# Recognizing a helical surface on a MobC relaxosome protein

A protein surface that mixes aliphatic side chains with amides poses a double problem: a partner must fit closely enough to displace water from the hydrocarbon, yet leave the polar groups solvated or hydrogen-bonded. Here the surface belongs to a MobC family plasmid mobilization relaxosome protein from the Terrabacteria group, and the partner is a helical minibinder of 73 residues.

Target sequence, possibly a single domain: MSEQHNMSSHLSDKQPNRKDSRQINFRVSEQDYLKLSQSAKTLNMSVPAFVKKKAQGARIVAPKIGAKEAQELARQLAKIGGNLNQLTKHANQGGNVPAQALQELQSEVAKIWQQLT

Starting binder: SRMLEESRFLMRKYPQSEALNSTLLFLVAIVARVAPESRAMAREILREIIETSELESIIEQARDYLEQVKALS

Computed backbone of the complex, before any changes:
Amino acid sequence: MSEQHNMSSHLSDKQPNRKDSRQINFRVSEQDYLKLSQSAKTLNMSVPAFVKKKAQGARIVAPKIGAKEAQELARQLAKIGGNLNQLTKHANQGGNVPAQALQELQSEVAKIWQQLT
Amino acid sequence: SRMLEESRFLMRKYPQSEALNSTLLFLVAIVARVAPESRAMAREILREIIETSELESIIEQARDYLEQVKALS
Repeated sequence: MSEQHNMSSHLSDKQPNRKDSRQINFRVSEQDYLKLSQSAKTLNMSVPAFVKKKAQGARIVAPKIGAKEAQELARQLAKIGGNLNQLTKHANQGGNVPAQALQELQSEVAKIWQQLT
Repeated sequence: SRMLEESRFLMRKYPQSEALNSTLLFLVAIVARVAPESRAMAREILREIIETSELESIIEQARDYLEQVKALS
């Protein structure tokens, strides 16, 4: 007498690493949808992604970077942008590059480079 | 891109600062990796540095980054 011991094994689940926390909903005319759809297709994007990019003016995130890493990278780049703006102001006034400002810029750039490589 | 424009400005203003130019070349390469729309400007800046820099180390770095940016597309 033998018993059947078949059990479904649970597949190892890995949830997607990203989820936008907010959703925006709106309606468009059929004519407007067709225009948006053609523009999105031309850029090889979904319609929601295309509309989001146009509304934000945001840069396209590189394909190898996940959403969490892209958000952190955007924060790091914004900090670097502020440092560059201050250096540009000093340069326009004829000053030399402050050594500490250069060291801070170099440190921030090195952090980003390590994350990408 | 404003970041690339400011980087170009600073490298033109301080062409003899190896530390500044080396750091800004890294930044140009980073921006090209994460912002595909900026790759054309990044290549333009890298070519300009190759043609105009008097620092051989900077020229060699810019050549290396130019090849890396070209490979992204």

All structures and binding effects described here are computed, not measured. Each candidate is made from the reference, the best design so far, and compared with it. Substitutions always refer to the binder.

## The first helix, facing target Leu84 and Leu87

S7H lowers predicted affinity relative to the starting design. Binder Ser7 only grazes target Leu84, and with histidine there the complex cannot be modelled reliably. The imidazole ring may need more room than this position offers.

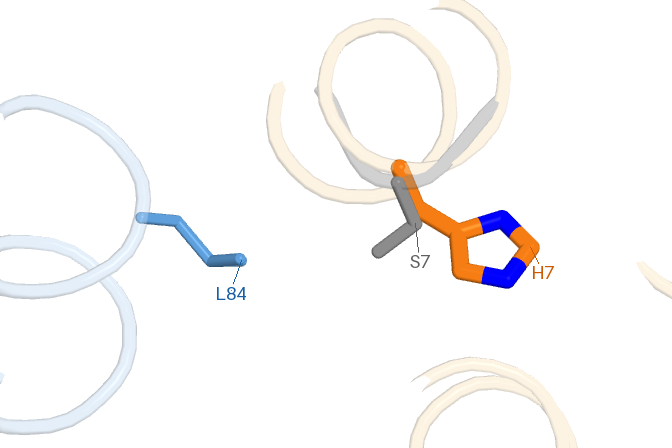
S7H is overlaid on the reference pose near target Leu84, with the old side chain gray, the new one orange and the target blue. These views use one predicted model apiece and draw its polar contacts as dashes; the text follows the consensus of the predictions, so the two can differ.

With L10F, predicted affinity is lower. Binder Leu10 rests against target Leu87, whereas the phenylalanine candidate has no dependable binding geometry. Both side chains are hydrophobic, so shape is the likelier difficulty. Leucine stays.

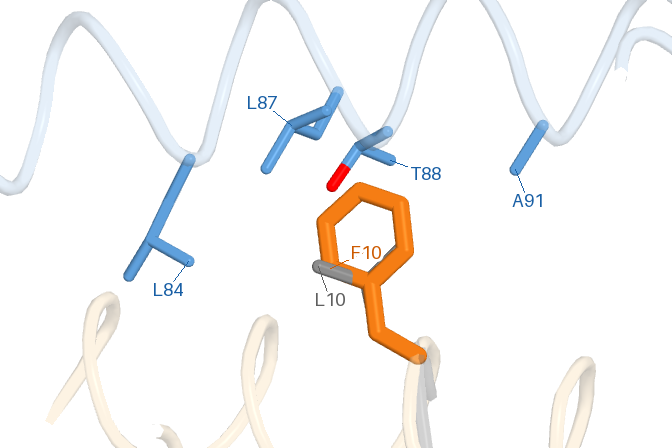
L10F is overlaid on the reference pose beside target Leu84, Leu87, Thr88 and Ala91.

## The second helix, along target Leu102 to Val109

The pair T23H/E37W gives lower predicted affinity. Binder Thr23 fits against target Leu105, Gln106 and Val109, while Glu37, in the binder's third helix, makes no persistent contact. The candidate cannot be placed with confidence. Crowding at position 23 is plausible, but the two effects cannot be separated.

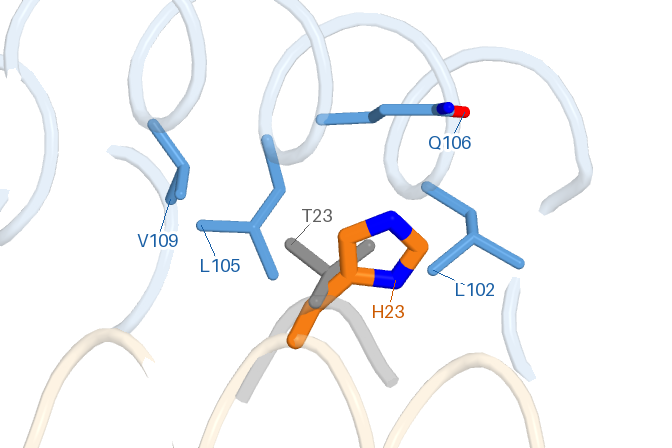
T23H is shown with target Leu102, Leu105, Gln106 and Val109.

Predicted affinity is also lower for T23Y/F26Y, so the starting design remains the reference. Binder Thr23 and Phe26 both touch target Val109, and no reliable arrangement emerges once they become tyrosines. The added bulk may not fit against the target helix, though either substitution could be responsible.

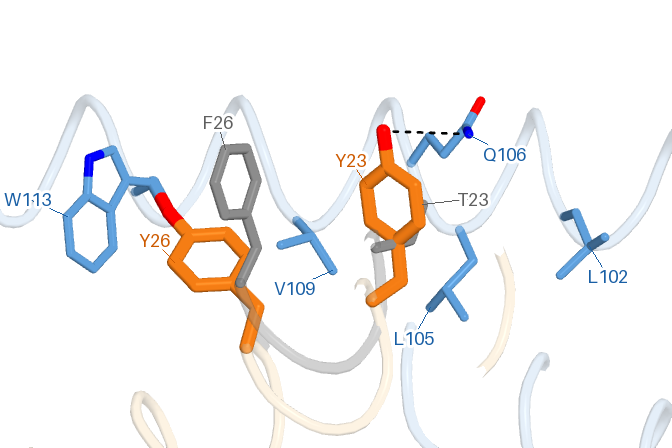
T23Y/F26Y faces target Leu102, Leu105, Gln106, Val109 and Trp113.

A19Q raises predicted affinity and becomes the reference. Binder Ala19 scarcely reaches target Leu102; glutamine lies against both Leu102 and Gln106 and hydrogen-bonds to the latter. Elsewhere, target Leu84 gains contact with binder Leu10 and loses it with Leu27. The longer side chain probably helps by covering surface beyond the reach of a methyl group.

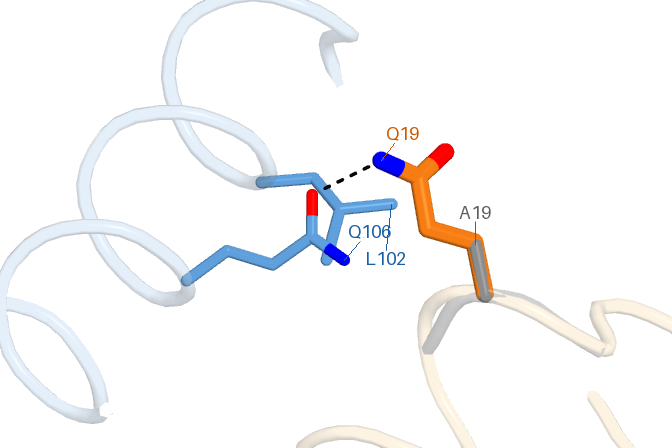
A19Q appears beside target Leu102 and Gln106, with the previous binder overlaid on the new pose.

For L24F, predicted affinity is much lower. Binder Leu24 lightly brushes target Leu84 and Leu105, and phenylalanine leaves the binding geometry uncertain. Light contact need not imply a cavity: a rigid ring here may push the helices apart.

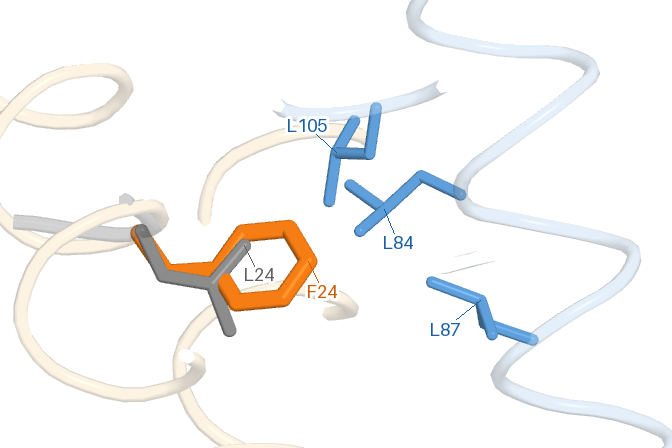
L24F is overlaid on the reference pose near target Leu84, Leu87 and Leu105.

T23A sharply lowers predicted affinity. Alanine lacks the branch that binder Thr23 sets against target Leu105, Gln106 and Val109, and no trustworthy complex results. This suggests that threonine supplies packing that helps seat the second helix.

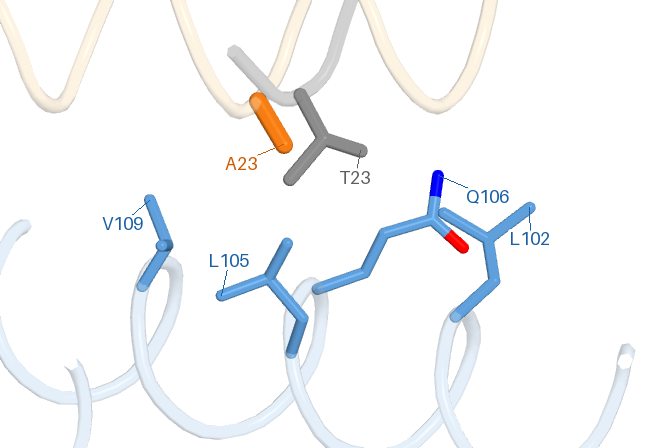
T23A is shown opposite target Leu102, Leu105, Gln106 and Val109.

Q19S yields much lower predicted affinity, and the reference keeps glutamine. Serine only skims target Leu102 and Gln106 and loses the hydrogen bond to Gln106; another, from binder Arg2 to target Asn85, also disappears. Polarity apparently cannot make up for insufficient length.

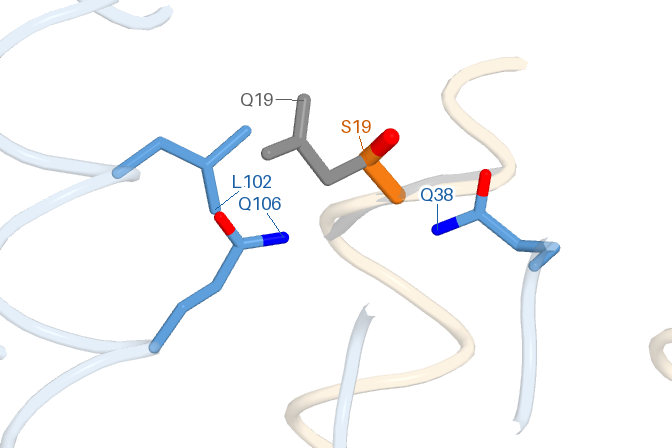
Q19S appears with target Gln38, Leu102 and Gln106, with the reference overlaid on the new pose.

## The first helix and its adjoining loop

Predicted affinity is higher with Y14F/L25A, and both substitutions enter the reference. Binder Tyr14 touches target Ala91 and Val97 and hydrogen-bonds to the Gly95 backbone. Phenylalanine gives up that bond, keeps the packing and adds target Asn96. Binder position 25 has no lasting target contact as either residue, and the hydrogen bond to target Asn85 passes from binder Arg2 to Glu6. The ring may settle better without its hydroxyl, but an indirect effect of Ala25 is also possible.

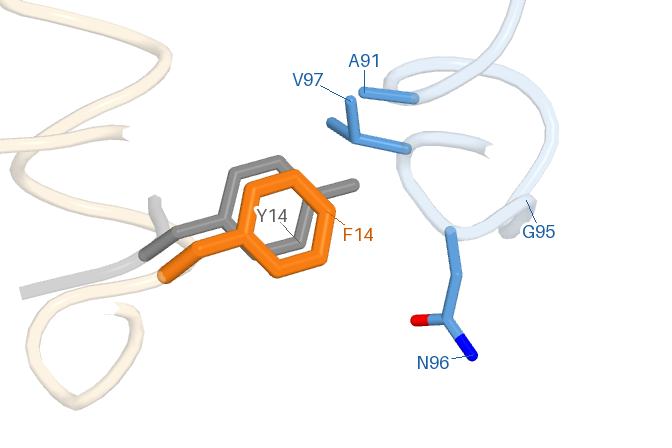
Y14F is shown with target Ala91, Gly95, Asn96 and Val97.

M3V leaves predicted affinity about the same and is not adopted. Binder Met3 touches target Gly81, whereas valine meets Leu84. Binder Glu6 shifts its hydrogen bond to the backbone of target Asn85 and leaves Thr88, while binder Ser22 and Arg33 gain hydrogen bonds to target Thr42 and the Leu116 backbone, respectively. These rearrangements seem to balance.

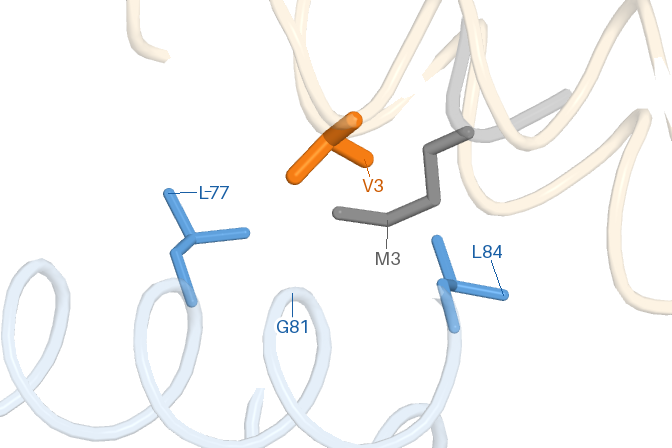
M3V faces target Leu77, Gly81 and Leu84.

M3W/F9T has far lower predicted affinity. It puts a bulky indole where binder Met3 meets target Gly81 and removes the ring that spans target Thr88, Ala91 and Asn92. With no reliable model of the complex, crowding and lost coverage both remain possible explanations.

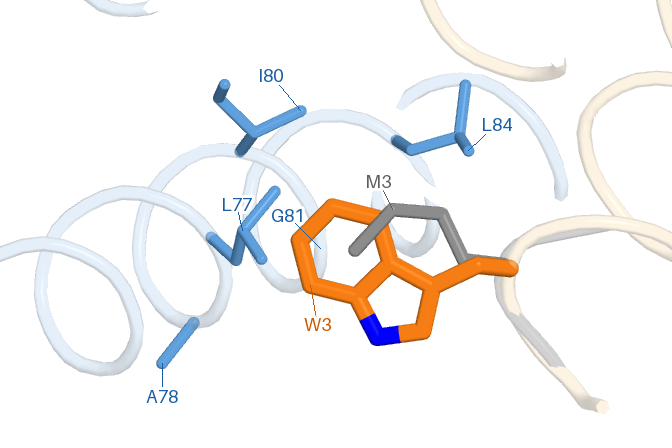
M3W is overlaid on the reference pose near target Leu77, Ala78, Ile80, Gly81 and Leu84.

## Across both helices and the loop

L20D makes predicted affinity much lower. Binder Leu20 lies against target Leu102, and the aspartate candidate finds no convincing placement. The likely cost is that of losing a hydrophobic contact and desolvating a carboxylate beside hydrocarbon.

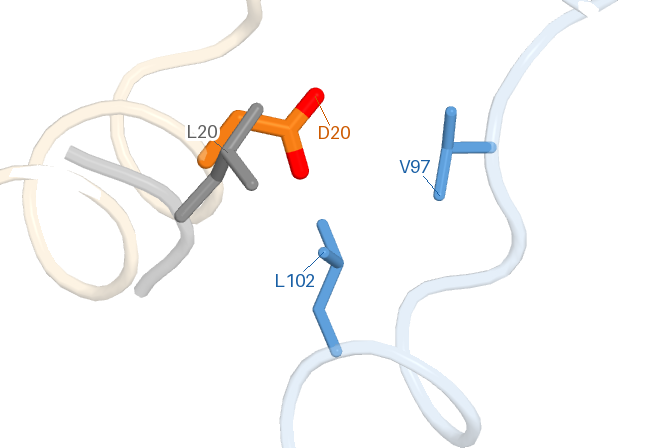
L20D is shown beside target Val97 and Leu102.

Lower predicted affinity follows T23A/R33K. Binder Ala23 retains target Leu105 and Gln106 but loses Val109. Binder Arg33 lies against target Val61 and Leu116, whereas lysine merely grazes Trp113. A new contact between binder Leu24 and target Leu105 apparently fails to compensate. The direction agrees with T23A alone, but the reference has since changed, so lysine's own effect is unknown.

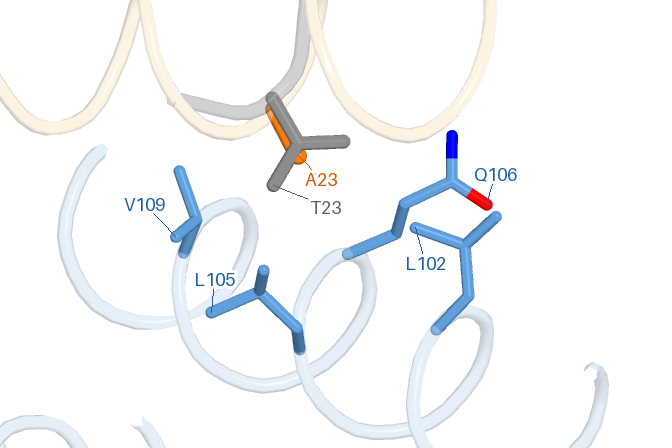
T23A appears with target Leu102, Leu105, Gln106 and Val109.

With E6Q/F14Y, predicted affinity is lower, and the reference stands. Binder Gln6 still hydrogen-bonds to target Asn85 and touches Leu84, but lacks glutamate's packing against Asn85 and Thr88. Binder Tyr14 regains the bond to the target's Gly95 backbone and loses Asn96. Binder Phe9 also leaves target Asn92, although binder Met3 and Leu27 now reach target Leu84. Thinner packing around the target's asparagines may explain the decline, which cannot be assigned to either substitution.

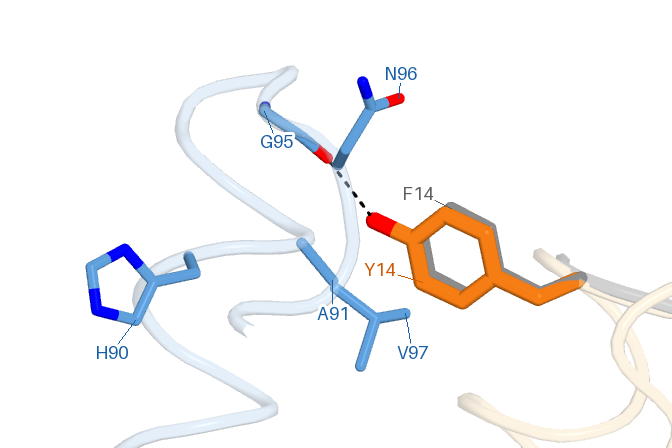
F14Y appears with target His90, Ala91, Gly95, Asn96 and Val97, with the reference overlaid on the new pose.

## The second helix, beside target Trp113 and Gln106

F26R gives much higher predicted affinity and is carried forward. Like phenylalanine, arginine lies against target Val109 and Trp113. Contacts also form from binder Met3 to target Leu84, Ala29 to Trp113, and Ile30 to Leu116. Arginine's methylenes can cover valine while its charged end stays hydrated or makes a cation–π interaction with the indole. That explanation is an inference, since the residue's own partners are unchanged.

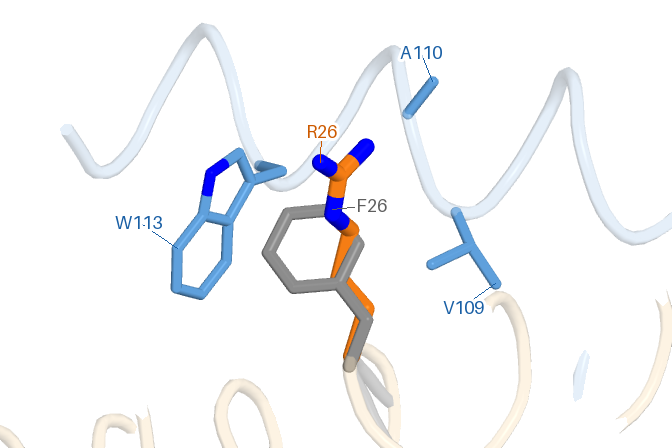
F26R faces target Val109, Ala110 and Trp113.

Predicted affinity is essentially unchanged by Q19L, so glutamine stays. Leucine covers target Leu102 and Gln106 without the hydrogen bond, and binder Leu10 loses contact with target Leu84. Taken with alanine and serine, this suggests that reach and packing matter more here than hydrogen bonding.

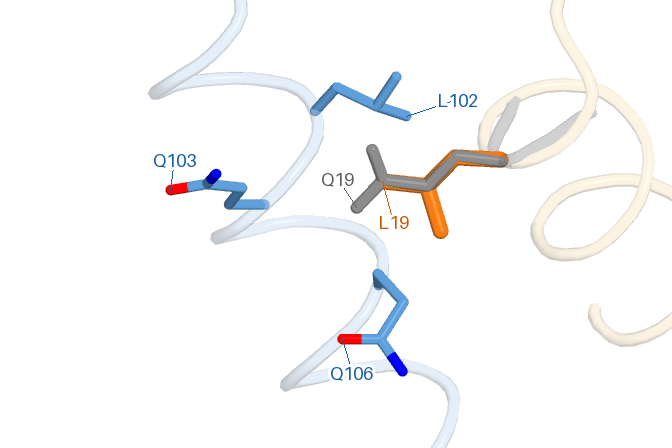
Q19L is shown with target Leu102, Gln103 and Gln106.

## The interface as a whole

The best design carries Y14F/A19Q/L25A/F26R. Its interface is modelled with confidence, and its predicted affinity is much higher than that of the starting binder.

Final binder: SRMLEESRFLMRKFPQSEQLNSTLARLVAIVARVAPESRAMAREILREIIETSELESIIEQARDYLEQVKALS

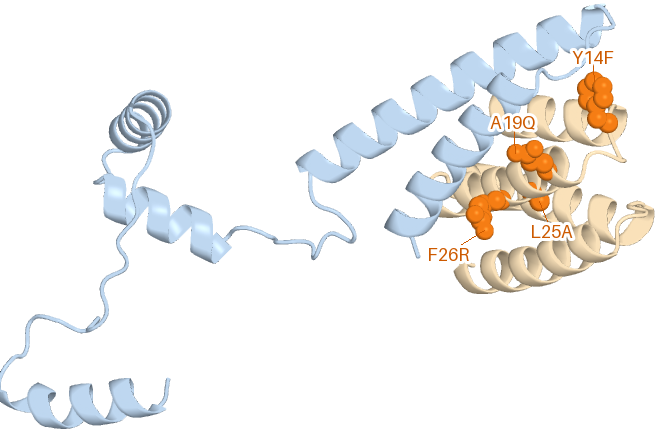
The final complex shows the target in pale blue, the binder in pale orange and the substituted side chains as orange spheres.

The predictions favor a closely fitted nonpolar face with long side chains alongside it. On the binder's first helix and loop, Glu6, Phe9, Leu10 and Phe14 cover the target from Leu84 to Val97, though the evidence for positions 6, 9 and 14 comes from paired substitutions. Position 3 accepts methionine or valine.

On the second helix, they favor the reach of glutamine or leucine at 19, hydrophobic leucine at 20, compact, branched threonine at 23 and, especially, arginine at 26 beside target Trp113. Binder Leu27, Ala29, Ile30 and Arg33 extend this face toward target Leu116, while Tyr65 and Gln68 of the binder's fourth helix also meet Trp113.

The predictions argue against rings in place of binder Ser7, Leu10 or Leu24, short side chains at 19, a carboxylate at 20 and alanine at 23. Rings at 23 are also suspect, although they appear only alongside other substitutions.